Scientist: The target is a DUF4351 domain-containing protein from Poribacteria bacterium: MANQQGIHQGAKESTIEGILEALELRFRPNPMPDLKPILAGIDDLQRLKQLRRAAMQAETLEEFTSTLSDESL

The starting binder is a nanobody, with both chains numbered sequentially: QVQLVESGGGLVQAGGSLRLSCAASGSISSILVEGWYRQAPGKERELVAAINGRSGSTYYADSVKGRFTISRDNAKNTVYLQMNSLKPEDTAVYYCAAFLLPEFAWYWGQGTQVTVSS

In silico complex, binder last:
């Protein structure tokens, strides 16, 4: 039987990497801050998926950061 | 701009405890996450613990889980790192850090030395 904690953790890690990749490719922050401490503290997978969607869809970095601050981590 | 002032570092025997404090001032309403990083000689700076002061969510590096506790006193705008069961490998300069929006950046204190002797 698969370990549900390990499956959830793997999904979180994959989602976080997707957020980081989208931000780097689309906005190329200079420099890119270390976001792992912020994103790794989010246990809610649905919130992380919302942030990944925002990273892929936001028109500006400011729009993404507004989403990041909303609903509070 | 935010100012972060660390205190509480020092020399301690292995197995001992220290409590670090970080008082924040200035643009504190812009802080999303506060935390502690550390840097040992010859190593890269690494995250130790972080806290979102609004949600209370916390994060710990695996190497410190169960030994270190991060907490925040919202009235004093101060973050604490309680460090128990200290080991020589915990020896490092510890930096208070805050991630600010909309700046999208980390800001750092000057660091406080923690030395754990065997």
């Amino acid at each position: 039987m698969a370990n549900q904690q390990g499956i959830h953790q793997g999904a979180k890690e994959s989602t976080i990497e997707g957020i980081l990749e989208a931000l780097e490719l689309r906005f190329r922050p200079n420099p890119m801050p270390d976001l792992k401490p912020i994103l790794a503290g989010i246990d809610d997978l649905q919130r992380l998926k919302q942030l990944r969607r925002a990273a892929m869809q936001a028109e500006t970095l400011e729009e993404f950061t507004s989403t990041l601050s909303d609903e509070s981590l | 701009q935010v100012q972060l002032v660390e205190s509480g570092g020092g020399l301690v025997q292995a197995g001992g405890s220290l409590r670090l404090s970080c008082a924040a001032s200035g643009s504190i309403s812009s802080i999303l996450v506060e935390g502690w990083y550390r840097q040992a000689p010859g190593k890269e700076r690494e995250l130790v613990a972080a806290i979102n002061g609004r949600s209370g969510s916390t994060y710990y590096a695996d190497s410190v889980k169960g030994r270190f506790t991060i907490s925040r006193d919202n009235a004093k705008n101060t973050v604490y790192l309680q460090m128990n069961s200290l080991k020589p490998e915990d020896t490092a300069v510890y930096y208070c850090a805050a991630f600010l929006l909309p700046e999208f950046a980390w800001y750092w204190g000057q660091g406080t030395q923690v030395t754990v002797s065997s």

All structures and outcomes here are computed predictions, judged at the interface, rather than measurements.

The first candidate is Val33Thr/Leu101Val. The binder's Val33, in CDR1, rests against target Ile38, and its Leu101, in CDR3, against target Thr65, Leu68 and Ser69. What would you expect?

Colleague: Expect roughly unchanged binding, so the baseline stays. Thr33, shaped much like valine, still meets target Ile38, as binder Leu32 now does too. The shorter Val101 only grazes target Thr65 and Ser69. Small gains and losses may cancel.

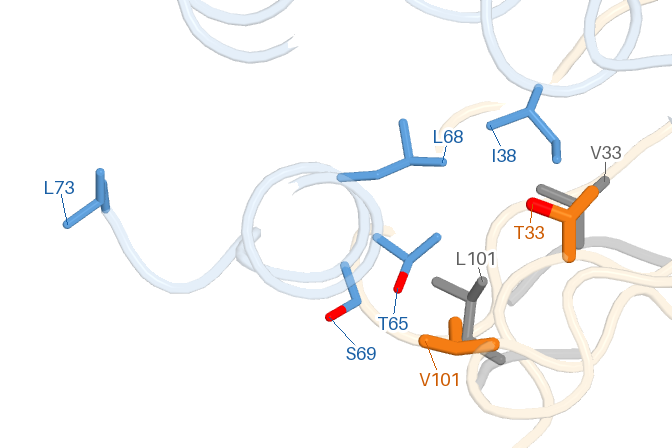
Val33Thr/Leu101Val near target Ile38, Thr65, Leu68 and Ser69, with old side chains gray, new ones orange and target residues blue. These views use one predicted model apiece and draw its polar contacts as dashes; the text counts only contacts that most of the models share.

Scientist: What happens with Leu32Met/Leu101Lys? Both binder leucines, in CDR1 and CDR3, touch target Leu68.

Colleague: Predicted binding deteriorates sharply, and the complex has no reliable arrangement. Putting a charge beside the target's Leu68 is a plausible cause, but either mutation could be responsible.

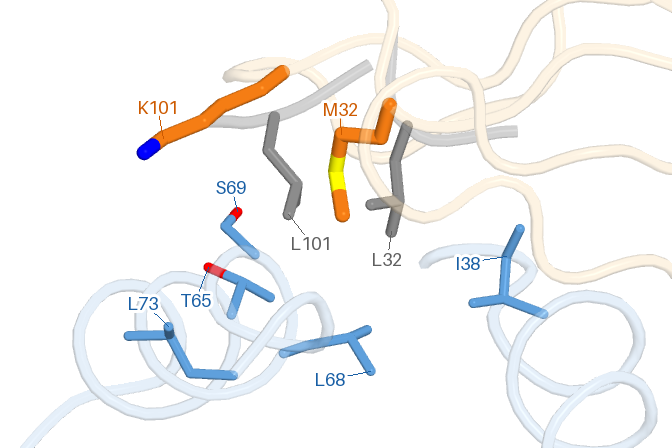
Leu32Met/Leu101Lys near target Ile38, Thr65, Leu68 and Ser69.

Scientist: The binder's Trp106, in CDR3, lies against target Asp34, Pro37 and Ile38 and hydrogen-bonds to the Asp34 backbone. Is Trp106Phe predicted to be stronger, weaker or no different?

Colleague: Much weaker in the prediction, with no trustworthy placement on the target. Phenylalanine is aromatic too, but it is smaller and lacks the indole NH, so it probably gives up both surface coverage and the hydrogen bond.

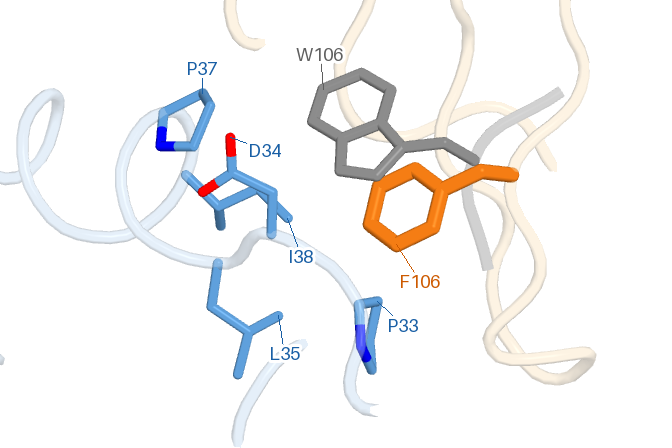
Trp106Phe overlaid on the baseline, beside target Asp34, Pro37 and Ile38.

Scientist: Would Leu101Tyr be expected to hold more firmly? It replaces the binder leucine lying along the target helix at Thr65, Leu68 and Ser69.

Colleague: No, far less firmly by prediction, and where the binder sits becomes uncertain. Since the candidate with valine there held level, my inference is that this spot accepts a compact aliphatic group but has little room for a large ring.

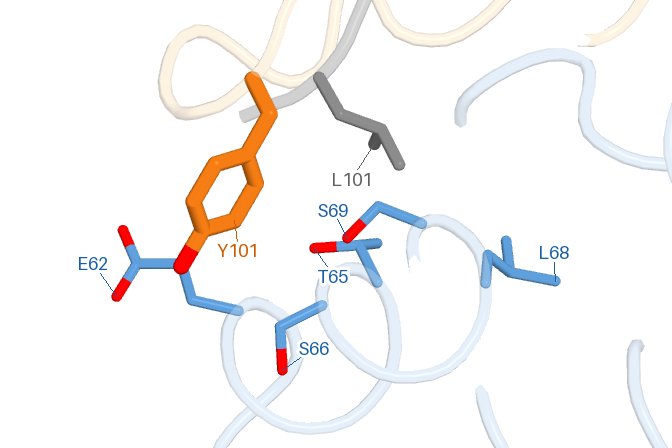
Leu101Tyr near target Thr65, Leu68 and Ser69.

Scientist: The binder's Phe104, also in CDR3, touches target Pro29, Pro33, Leu35, Leu61 and Thr65. Is Phe104Leu an upgrade?

Colleague: No, a large predicted downgrade, leaving no dependable docking. Those target residues form a mostly nonpolar patch spanning loop and helix. Leucine is suitably greasy, but probably cannot bridge it as a broad, flat ring does.

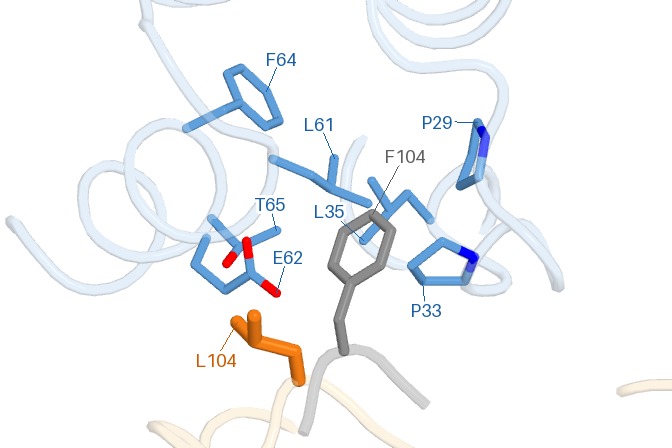
Phe104Leu among target Pro29, Pro33, Leu35, Leu61 and Thr65.

Scientist: Could you say whether Phe104Gln, replacing the same ring on that patch, is favorable?

Colleague: It is predicted to be strongly unfavorable, again without a settled complex. Like leucine, glutamine lacks the ring, and it also brings an amide that would likely find few hydrogen-bond partners there.

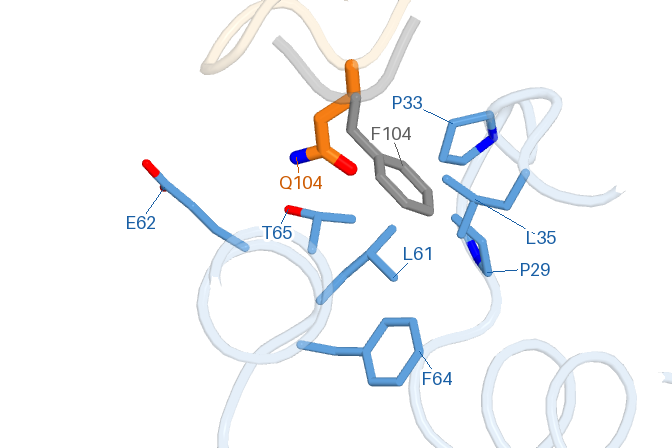
Phe104Gln among target Pro29, Pro33, Leu35, Leu61 and Thr65.

Scientist: In the baseline, the binder's Leu32 touches only target Leu68. What would you expect from Leu32Tyr?

Colleague: Expect stronger binding, and this becomes the baseline. Tyr32 reaches target Ile38, Leu68 and Ser69 and hydrogen-bonds to the Leu68 backbone. The larger ring seems to span two helical stretches of the target where leucine met only one.

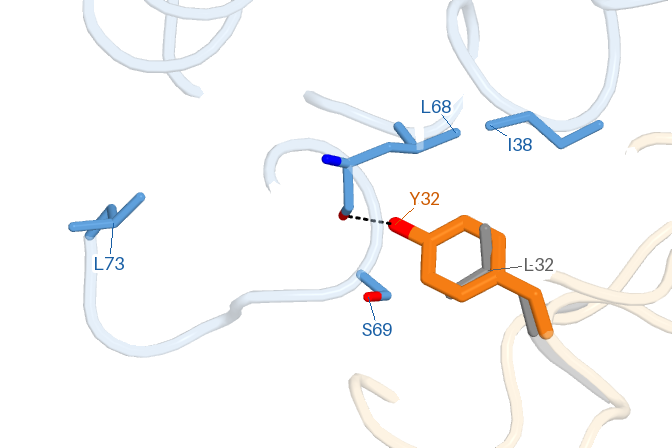
Leu32Tyr beside target Ile38, Leu68 and Ser69.

Scientist: What happens with Val33Thr/Tyr59Val? Binder Val33 sits against target Ile38, and binder Tyr59, in CDR2, against target Lys36 and Ala40.

Colleague: Predicted binding improves, so both mutations join the baseline. Thr33 keeps target Ile38, while Val59 keeps only Ala40. Elsewhere, binder Trp106 picks up target Pro33, and binder Arg54 loses its hydrogen bond to the target's Ser69 backbone. The binder may settle a little differently, but these contacts don't clearly explain the gain, and neither mutation can take sole credit.

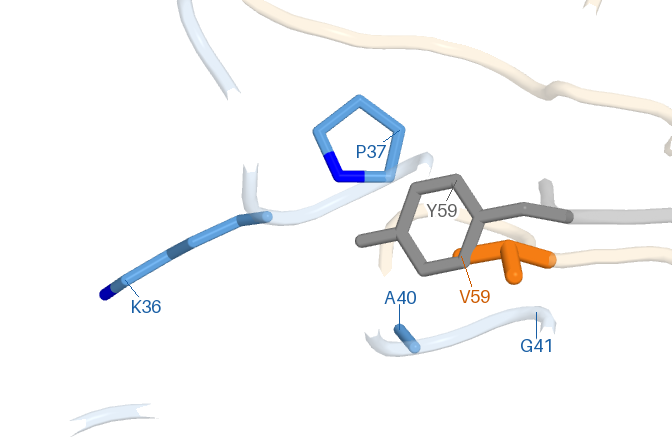
Tyr59Val near target Lys36, Pro37, Ala40 and Gly41.

Scientist: Thr33Val/Ser57Leu changes the binder threonine on target Ile38 and a CDR2 serine touching target Gly41. Stronger, weaker or no change?

Colleague: A weaker binder, as modelled. Val33 and Leu57 keep those same partners, but binder Trp106 loses target Pro33. Leucine may be too bulky so near the target backbone, or restoring valine may undo something useful; this pair cannot separate the two.

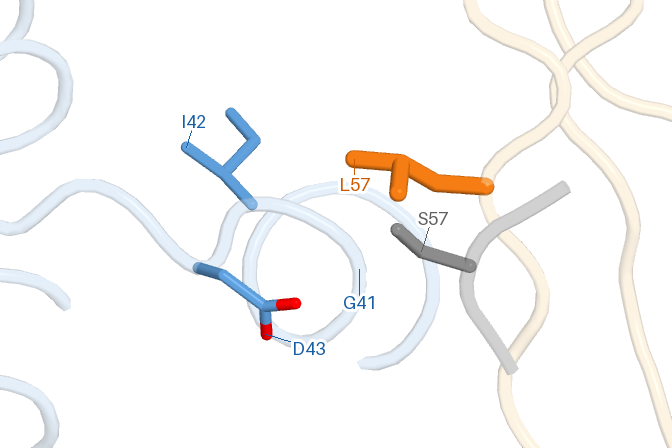
Ser57Leu near target Gly41, Ile42 and Asp43.

Scientist: Would Phe99Val/Phe104Lys be expected to grip more firmly? In CDR3, binder Phe99 contacts target Pro33, Leu35 and Ile38, while Phe104 contacts target Pro33, Leu35, Leu61 and Thr65.

Colleague: No, the predicted grip is far looser, with no credible bound arrangement. Two rings vanish and a charge arrives at a nonpolar patch. The other replacements of Phe104 were very costly alone, so this says little about Phe99 itself.

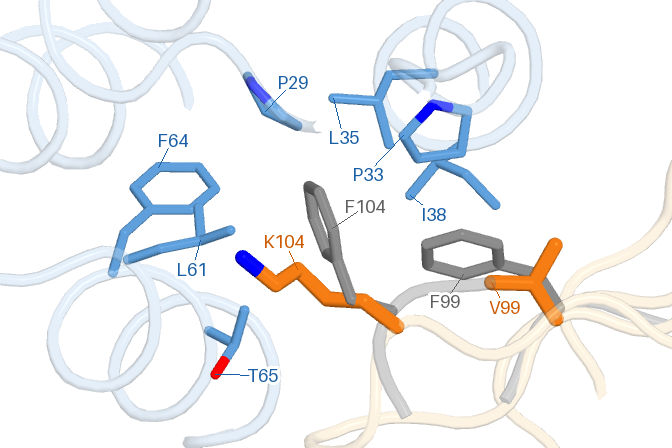
Phe99Val/Phe104Lys overlaid on the baseline, near target Pro33, Leu35, Ile38 and Leu61.

Scientist: The binder's Ala50, in CDR2, just brushes target Pro37. Is Ala50Ile an upgrade?

Colleague: Yes, a predicted upgrade, and the new baseline. Ile50 nestles against target Pro37 and Ile38, although binder Trp106 gives up its contact with Pro37. The branched hydrocarbon probably fills space that alanine's methyl left open.

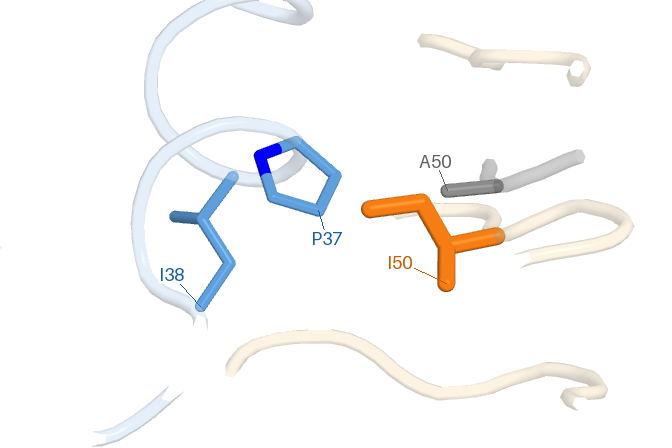
Ala50Ile beside target Pro37 and Ile38.

Scientist: The binder's Arg54, in CDR2, now has no consistent partner on the target. Is Arg54Trp favorable?

Colleague: No, it is predicted to be unfavorable. Trp54 does lean on target Ser69 and Glu71, and binder Tyr32 recovers a hydrogen bond to the target's Leu68 backbone that had lapsed. The added contacts don't explain the decline, though a large hydrophobic ring may suit this polar edge poorly.

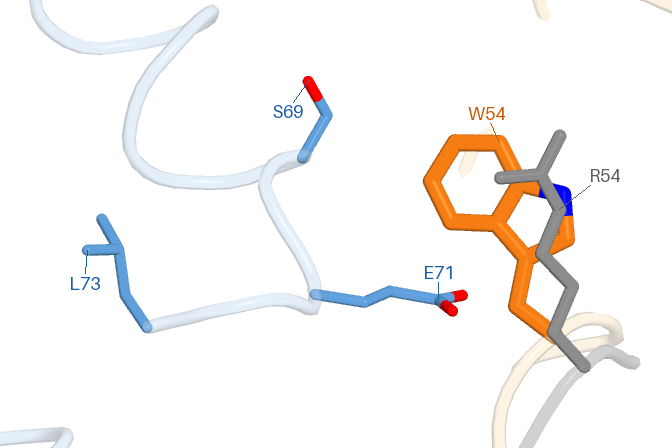
Arg54Trp near target Ser69, Glu71 and Leu73.

Scientist: What would you expect from Tyr32Ala, given that the binder's tyrosine covers target Ile38, Leu68 and Ser69?

Colleague: Expect much weaker binding. Ala32 makes no lasting contact with the target. A methyl group is presumably too short to reach the surface the ring covered.

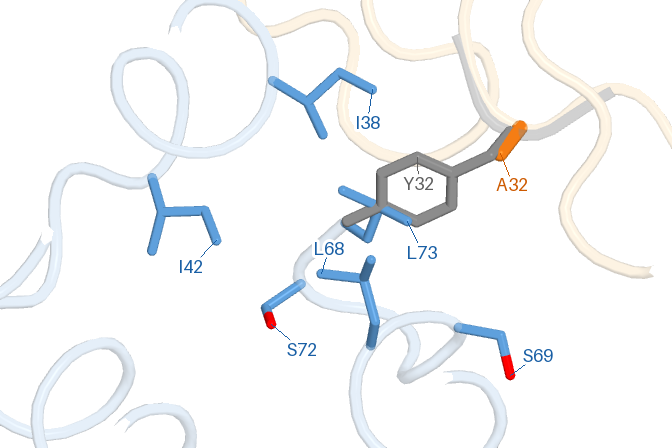
Tyr32Ala near target Ile38, Leu68 and Ser69.

Scientist: What happens with Ser55Arg? That CDR2 serine on the binder has no regular contact with the target.

Colleague: Predicted binding stays level, so the baseline keeps serine. Arg55 only skims target Glu71 and Leu73. Opposite charges could attract, but a flexible side chain beside the end of the target chain probably forms no stable pairing.

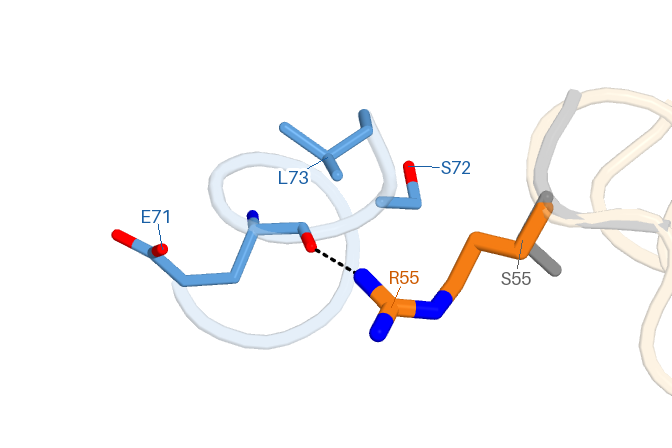
Ser55Arg near target Glu71, Ser72 and Leu73.

Scientist: Take Tyr32His, again replacing the binder ring on target Ile38, Leu68 and Ser69. Stronger, weaker or no change?

Colleague: No real change is predicted, and tyrosine stays. His32 touches target Ile38, Leu68 and Glu71 only lightly, so the contacts alone don't explain the tie. With leucine and alanine both behind tyrosine, I infer that a flat ring matters more here than the hydroxyl.

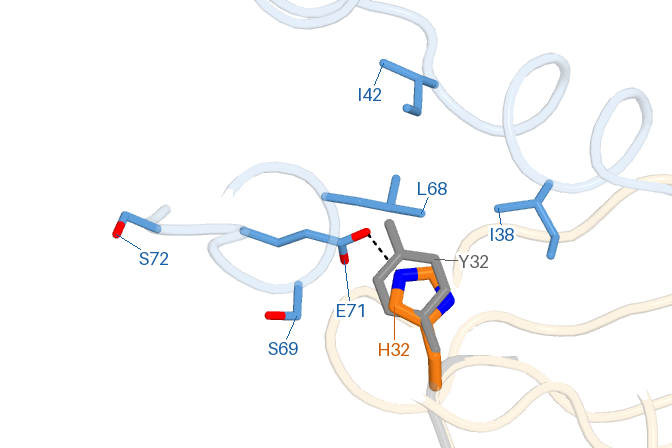
Tyr32His near target Ile38, Leu68, Ser69 and Glu71.

Scientist: Would Ile50Tyr be expected to hold more firmly? The binder's isoleucine sits against target Pro37 and Ile38.

Colleague: No, much less firmly in the prediction. Tyr50 keeps target Pro37 but loses Ile38, and binder Trp106 no longer rests against target Asp34. The space seems to have a size limit: alanine underfills it, isoleucine fits, and tyrosine likely disturbs its neighbors.

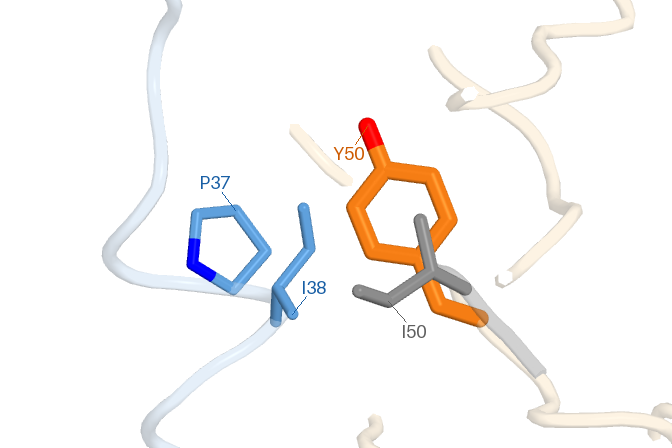
Ile50Tyr beside target Pro37 and Ile38.

Scientist: Which design comes out best overall?

Colleague: The baseline carrying Leu32Tyr/Val33Thr/Ala50Ile/Tyr59Val, which is predicted to bind far better than the start and has a confidently modelled interface: QVQLVESGGGLVQAGGSLRLSCAASGSISSIYTEGWYRQAPGKERELVAIINGRSGSTVYADSVKGRFTISRDNAKNTVYLQMNSLKPEDTAVYYCAAFLLPEFAWYWGQGTQVTVSS

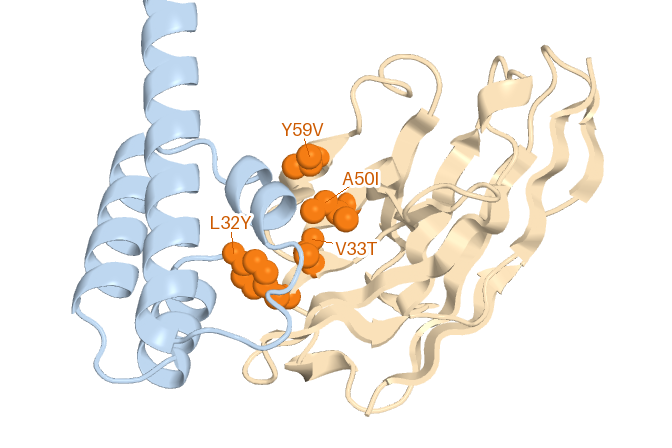
The whole final complex, with the target pale blue, the binder pale orange and side chains that differ from the start as orange spheres.

Scientist: So what does this target want from a binder?

Colleague: The predictions favor an aromatic CDR3 over its nonpolar surface. Binder Phe104 covers target Pro29, Pro33, Leu35, Leu61, Phe64 and Thr65, and binder Trp106 combines contact with target Ile38 and a hydrogen bond to the Asp34 backbone. Binder Phe99 adjoins them, though it was never changed alone.

Around that core, they favor a ring at binder position 32, facing target Ile38 and Leu68, a branched aliphatic at 50 against target Pro37 and Ile38, and a compact aliphatic at 101. Binder Thr33 and Val59 are supported as a pair. The binder's framework Tyr37 and Leu47 meet target Asp34 and Pro37, and its Ser57 hydrogen-bonds to the target's Gly41 backbone, but their individual value is unknown.

The predictions argue against shrinking the binder's rings at 104 and 106, stripping 32 to alanine, or putting tyrosine at 50 or 101, and probably against charges on the nonpolar patches. Reaching for the target's tail from binder positions 54 and 55 brings no predicted benefit.